The target was a TolC family protein from Flavobacteriales, or possibly one domain of it. Its binding site was a long, mostly helical surface, with hydrophobic patches at both ends and a more polar middle.

Target sequence: MYDQVPVQLKSANDAYIQRSVLYKNGLTDLVDLSQAIYALVRAETDRDIAISNVWNALLLKAAALGDFTVFENEL

Starting minibinder, 87 residues: DEAALLARKYPSTIREIIRLNRELRAGSGNPAAIRAEIAALVREAQAINQQYQNYIREGRPERPEDLLDEAINGDGSSRRRRRRRSQ

Folding the sequences together gives this model.
């Protein structure tokens, strides 16, 4: 499975920081900064949903096997 | 404060599943009843995750505002994230 979620988040966070600095220095406008903000919010949301989906799959696997070791190690 | 409630309920539900699974492995009690109870708790944990996903898909209304505020007013020390506008 090609996993681009961590790359998307890093790229969106880096762009937000860059656009923030440019905006504070008057070198870009609010539209540009807003685009970076919403891209970062989207990337954070995708990351959180992906993590939630992984744990749901792990829970179903654990229930099917009767082996909850993964959860015991995380709690 | 829906996220905080979900964050407490999920681990509690998982701990109960683990406890029941240990009883099942130990041969204590009625296996069919224990398996049914585990299945019900697994469904509850999945429902909690779905509620969490629904919440974050709505974009956490304050997240874009927090990021804008940091960009306009922040000094780069975003590690200070405590919300002292507490109730």
């Amino acid at each position: 499975m090609y996993d681009q979620v961590p790359v998307q988040l890093k790229s969106a966070n880096d762009a937000y920081i860059q656009r923030s600095v440019l905006y504070k220095n008057g070198l870009t406008d609010l539209v540009d900064l807003s685009q970076a903000i919403y891209a970062l919010v989207r990337a954070e949301t995708d990351r959180d949903i992906a993590i939630s989906n992984v744990w749901n799959a792990l829970l179903l696997k654990a229930a099917a096997l009767g082996d909850f070791t993964v959860f015991e190690n995380e709690l | 404060d829906e996220a905080a409630l979900l964050a407490r309920k999920y681990p509690s539900t998982i701990r109960e599943i683990i406890r029941l699974n240990r009883e099942l492995r130990a041969g204590s009690g009625n296996p069919a009843a224990i398996r049914a109870e585990i299945a019900a708790l697994v469904r509850e944990a999945q429902a909690i995750n779905q509620q969490y996903q629904n919440y974050i898909r709505e974009g956490r209304p304050e997240r874009p505002e927090d990021l804008l505020d940091e960009a306009i007013n922040g000094d780069g020390s975003s590690r200070r994230r405590r919300r002292r506008r507490s109730q």

Every structure and outcome here reflected a computational prediction, not a laboratory measurement. The binder's first helix lay against target F68 and F71, while its second ran from target L59 to Y16. Each mutant was built on the running best, initially the starting design.

The first mutant combined R15→V, R25→N and Y52→H, at positions that only grazed target L75, G66 and the D48/S52 pair, respectively. Predicted affinity was essentially unchanged. The valine settled against target L75, the asparagine stayed marginal and the histidine found no lasting partner, suggesting that these contacts mattered little. The mutations were not kept.

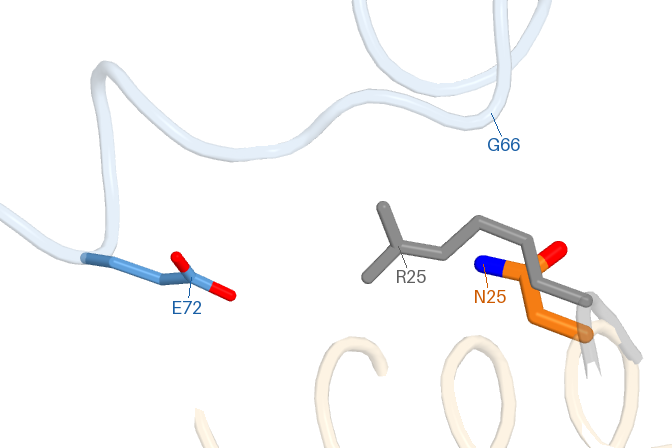
R25→N near target G66 and E72, with the old side chain gray, the new one orange and target residues blue. In every panel, a dashed line is a polar contact in that particular model; the discussion ignores those that don't recur across predictions.

Next came Y52→R, I56→Q and E70→A. Of the original residues, only I56 was firmly engaged, against target D48 and I49. Relative to the running best, modelled binding deteriorated. The glutamine merely brushed target D48, and the other replacements added nothing, so lost hydrophobic packing was a plausible cause.

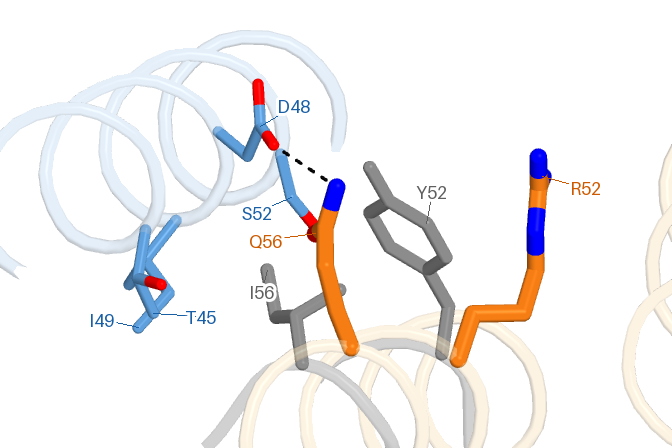
I56→Q and Y52→R beside target T45, D48, I49 and S52.

Q46→T, Q53→E and A71→V altered the second helix. Q46 had skimmed target N56, Q53 had hydrogen-bonded to target S52 and N53, and A71 had rested on target Y16, S20 and L33. The set was predicted to be a wash and was dropped. The threonine bonded to target N56 and the valine also reached target K24, but the glutamate lost Q53's hydrogen bonds. Gains and losses may have cancelled.

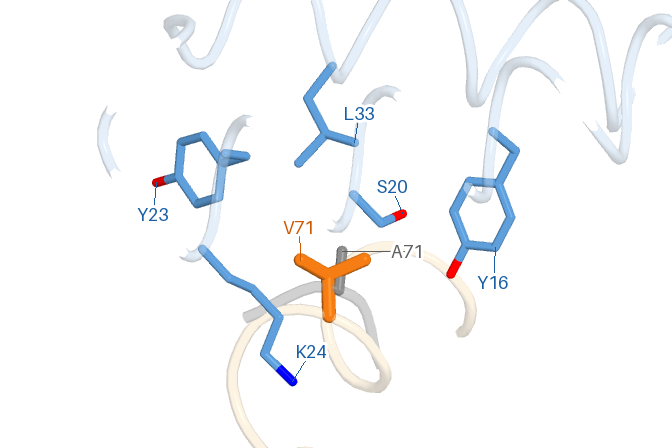
A71→V among target Y16, S20, K24 and L33.

I56→S, P64→L and A71→T replaced residues lying against target I49, Y38 and Y16, respectively. Together they weakened computed binding. The leucine added target I37 and the threonine hydrogen-bonded to target Y16, but the serine lost target I49, again suggesting that binder position 56 needed a greasy side chain.

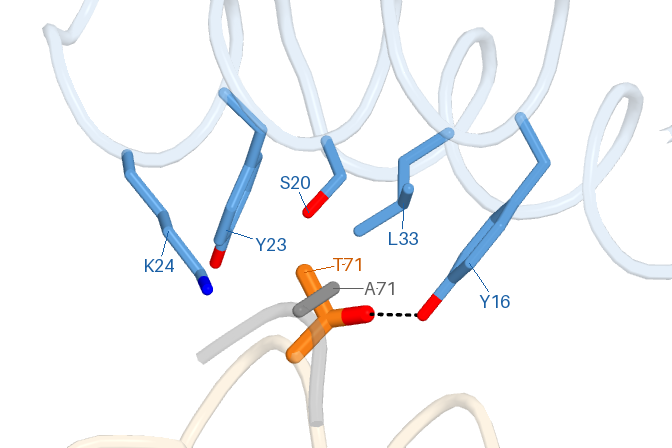
A71→T among target Y16, S20, K24 and L33.

Another mutant carried I18→A, Y52→E and Q53→H. I18 had packed against target F71 and E72, while Y52 and Q53 faced target S52. Predicted affinity fell sharply. The alanine lost target F71, the histidine lost the bond to target N53, and the glutamate had no stable partner. Reduced packing and an extra negative charge near target D48 may both have contributed.

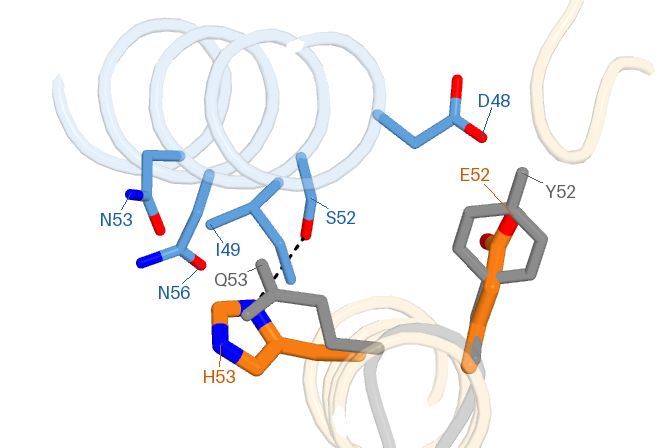
Q53→H and Y52→E near target D48, I49, S52 and N53.

In the mutant V42→W, Y52→S and L68→I, the original valine had touched target L59 and the leucine target I37. Modelled binding was far poorer than for the running best. No reliable bound arrangement emerged, so contacts could not explain the result, although tryptophan may have been too bulky for the valine's space.

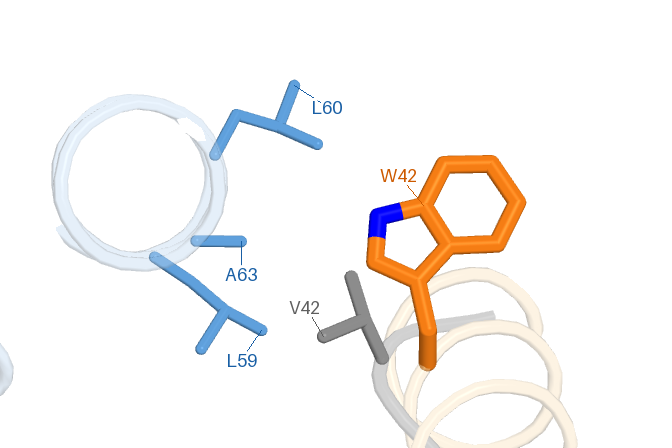
V42→W, laid onto the earlier design's pose, beside target L59, L60 and A63.

I18→Y, A71→E and G74→D involved both ends of the interface, where I18 had met target F71, A71 target L33, and the G74 backbone target K24. The prediction was a large setback. The tyrosine hydrogen-bonded to target E72, but the binder shifted and neither acidic residue took hold. A charge was probably ill suited to the partly hydrophobic surroundings of binder position 71.

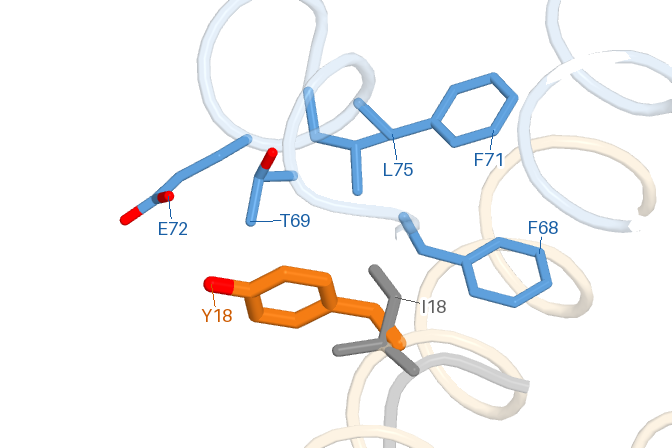
I18→Y among target F68, F71 and E72.

R60→L, R63→I and A71→N replaced the arginines salt-bridged to target D48 and E44, along with the alanine on target Y16. The mutations weakened predicted binding. The binder moved, bringing the leucine to target R42 and T45 and the asparagine to target V31, with the isoleucine left free. Lost charge pairing or added polarity at binder position 71 could have been responsible.

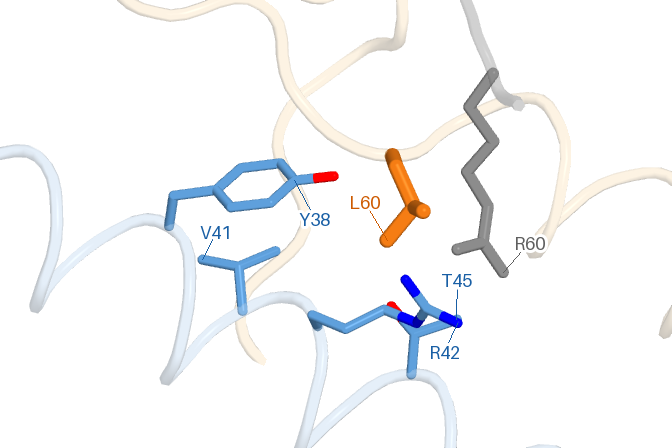
R60→L near target R42 and T45, with the old binder laid onto the new pose.

R25→M, I56→V and R57→Q followed. R25 had grazed target G66, and the other two had packed against target I49. Computed affinity stayed about the same, and the starting design was retained. The methionine was unengaged, the glutamine held target I49 and the valine met target T45. A smaller hydrophobic residue apparently sufficed at binder position 56.

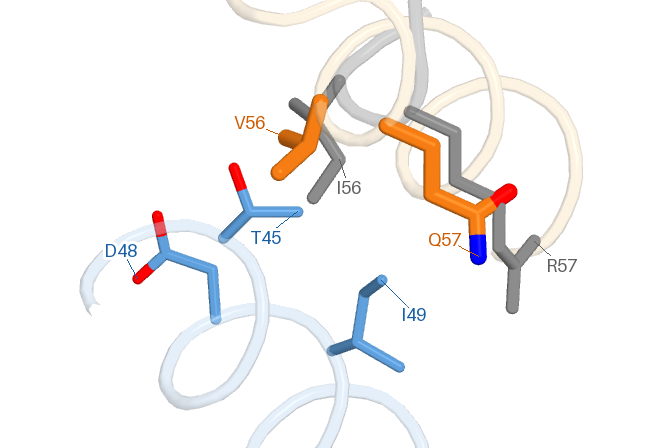
I56→V and R57→Q beside target T45, D48 and I49.

I18→A, I56→A and E70→M changed the isoleucines on target F71 and I49 and a glutamate skimming target Y16 and K24. Against the running best, predicted binding deteriorated greatly. In a shifted pose, A18 still reached target F71, but A56 made only glancing contact and M70 nothing lasting. Trimming both isoleucines probably removed too much hydrophobic surface.

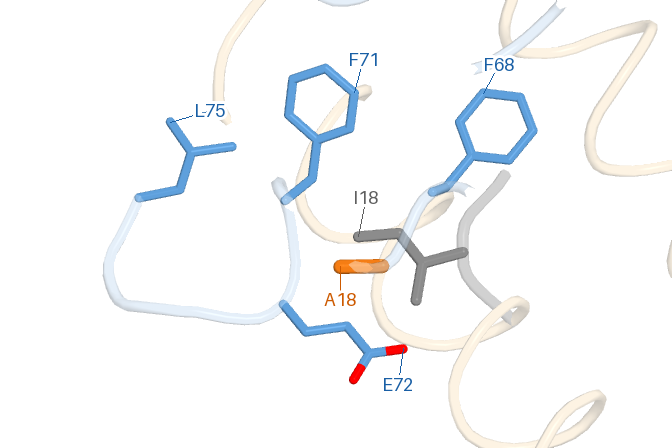
I18→A among target F68, F71, E72 and L75.

The next mutant combined N21→W, Q46→S and L67→V. N21 had touched target F68 and bonded to the target G66 backbone, Q46 had skimmed target N56, and L67 had lain on target Y16, I37 and L40. This was a predicted improvement and became the running best. The tryptophan kept the backbone bond while spreading across target D67, F68, T69 and E72. The serine bonded to target N56, and the valine met target S34, I37 and Y38. The binder shifted, losing its salt bridges to target D48 and E44, which were evidently dispensable here. Broad aromatic packing may have helped, though no mutation was tested alone.

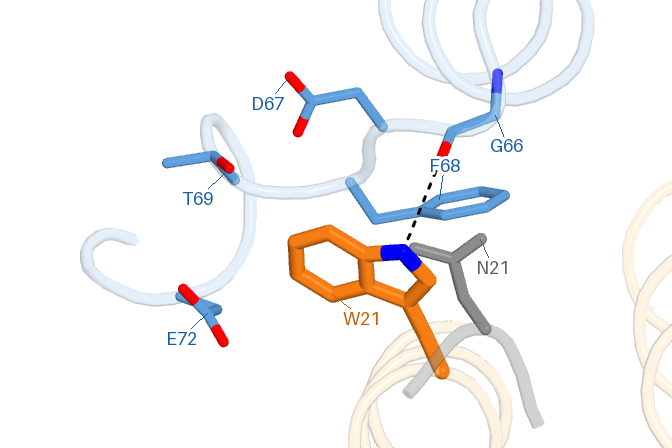
N21→W beside target G66, D67, F68, T69 and E72.

On this background came Y52→L, R60→K and E62→V. Y52 had rested on target S52, R60 now paired with target D46 and bonded to target T45, and the E62 backbone bonded to target Y38. The mutations greatly weakened modelled binding. The valine packed against target I37 and Y38, but the leucine and lysine disengaged as the binder moved. Lysine perhaps could not reproduce arginine's reach and hydrogen bonding.

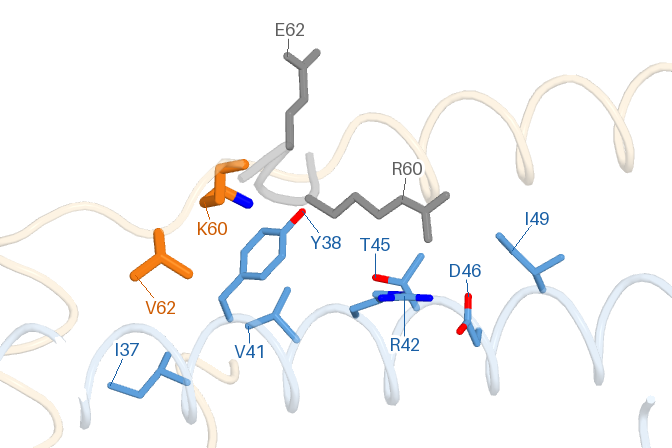
R60→K and E62→V near target I37, Y38, T45 and D46.

W21→L, A45→D and L68→F altered the tryptophan on target F68, an alanine near target N56 and L59, and a leucine on target L30, V31 and S34. Predicted affinity dropped steeply. The binder could not be placed with confidence, leaving the cause open. Losing the indole ring and putting a charge near target L59 were both candidates.

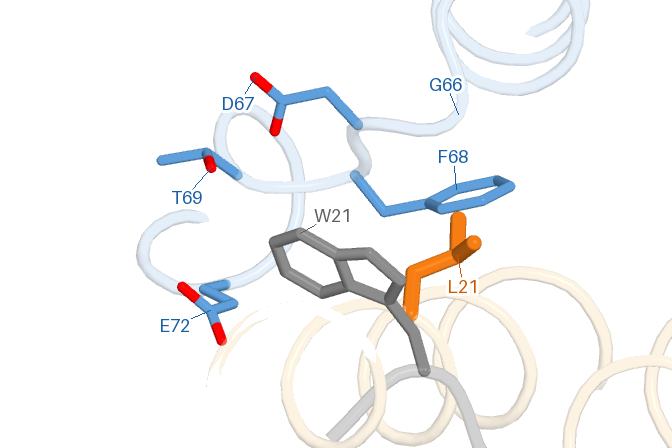
W21→L, laid onto the earlier design's pose, near target G66, F68 and E72.

S46→T, P64→S and A71→V replaced a serine bonded to target N56, a proline on target Q35 and Y38, and an alanine on target L30. Relative to the running best, computed binding improved, and all three were carried forward. The threonine kept the bond, the new serine made only light contact, and the valine packed against target Y16 and L33. Binder Y10 also gained hydrogen bonds to target N56. Because T46 and V71 had earlier appeared in a neutral mutant, any benefit probably depended on the accompanying residues.

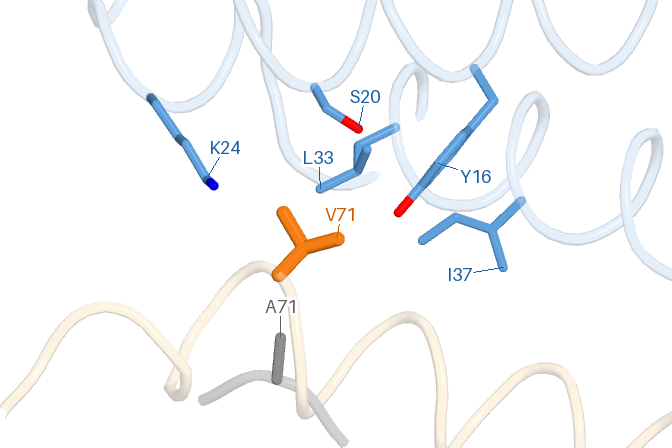
A71→V near target Y16 and L33, with the old binder laid onto the new pose.

I38→W, Y52→H and Q53→S changed residues packed against target F68, S52 and I49, respectively. The set was a predicted setback. The tryptophan added target G66, but the histidine loosened from target S52 and the serine lacked Q53's bonds to target S52 and N53. Since those bonds had been lost before without net harm, lost packing elsewhere, on target W55 and L59, may also have mattered.

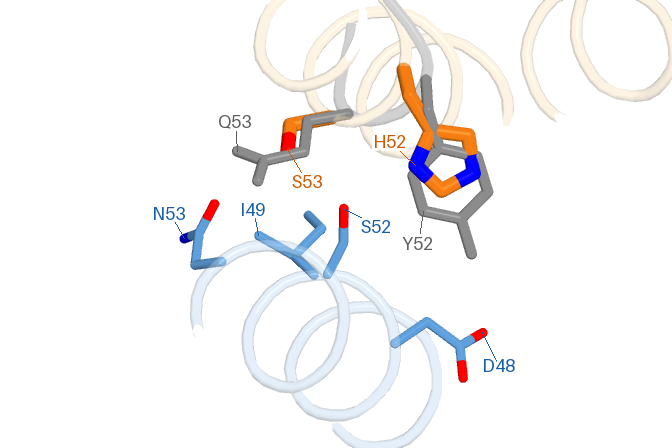
Q53→S and Y52→H beside target D48, I49, S52 and N53.

In the mutant Y10→F, N49→H and Y52→T, the original Y10 had touched target W55 and bonded to target N56, while N49 and Y52 had engaged target S52. The mutations weakened predicted binding. The histidine bonded to target S52 and N53, but the phenylalanine and threonine made no sustained contact. The hydroxyl of Y10 may have been what anchored its ring.

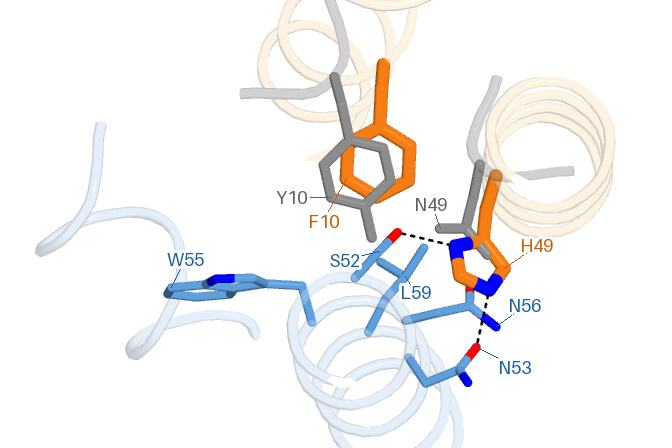
N49→H and Y10→F near target S52, N53, W55 and N56.

The best design overall carried N21→W, Q46→T, P64→S, L67→V and A71→V. It was predicted to bind far better than the start, through a confidently modelled interface.

Final sequence: DEAALLARKYPSTIREIIRLWRELRAGSGNPAAIRAEIAALVREATAINQQYQNYIREGRPERSEDVLDEVINGDGSSRRRRRRRSQ

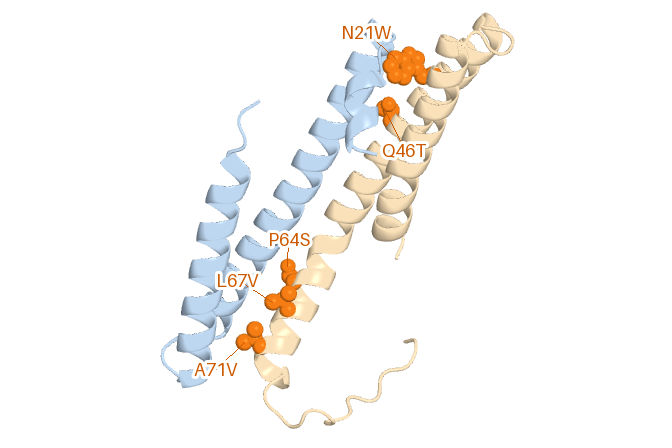
The final complex, with the target pale blue, the binder pale orange and side chains that differ from the start as orange spheres.

The predictions favored a binder that covered both hydrophobic ends of the site. At one end, binder W21 and isoleucines 14, 17, 18 and 38 covered the patch around target F68 and F71, with compact V42 on target L59. At the other, the aliphatic V67, L68 and V71 met target Y16, L33 and I37. The middle favored hydrogen-bonding side chains at binder positions 10, 46, 49 and 53, facing target S52, N53 and N56, together with a branched hydrophobic residue at binder position 56 and arginine at 60.

Because mutations came in groups, the warnings remained inferences. The predictions disfavored mutants with alanine at binder position 18, leucine at 21, great bulk at 42, a tiny or polar residue at 56, or a polar or charged one at 71.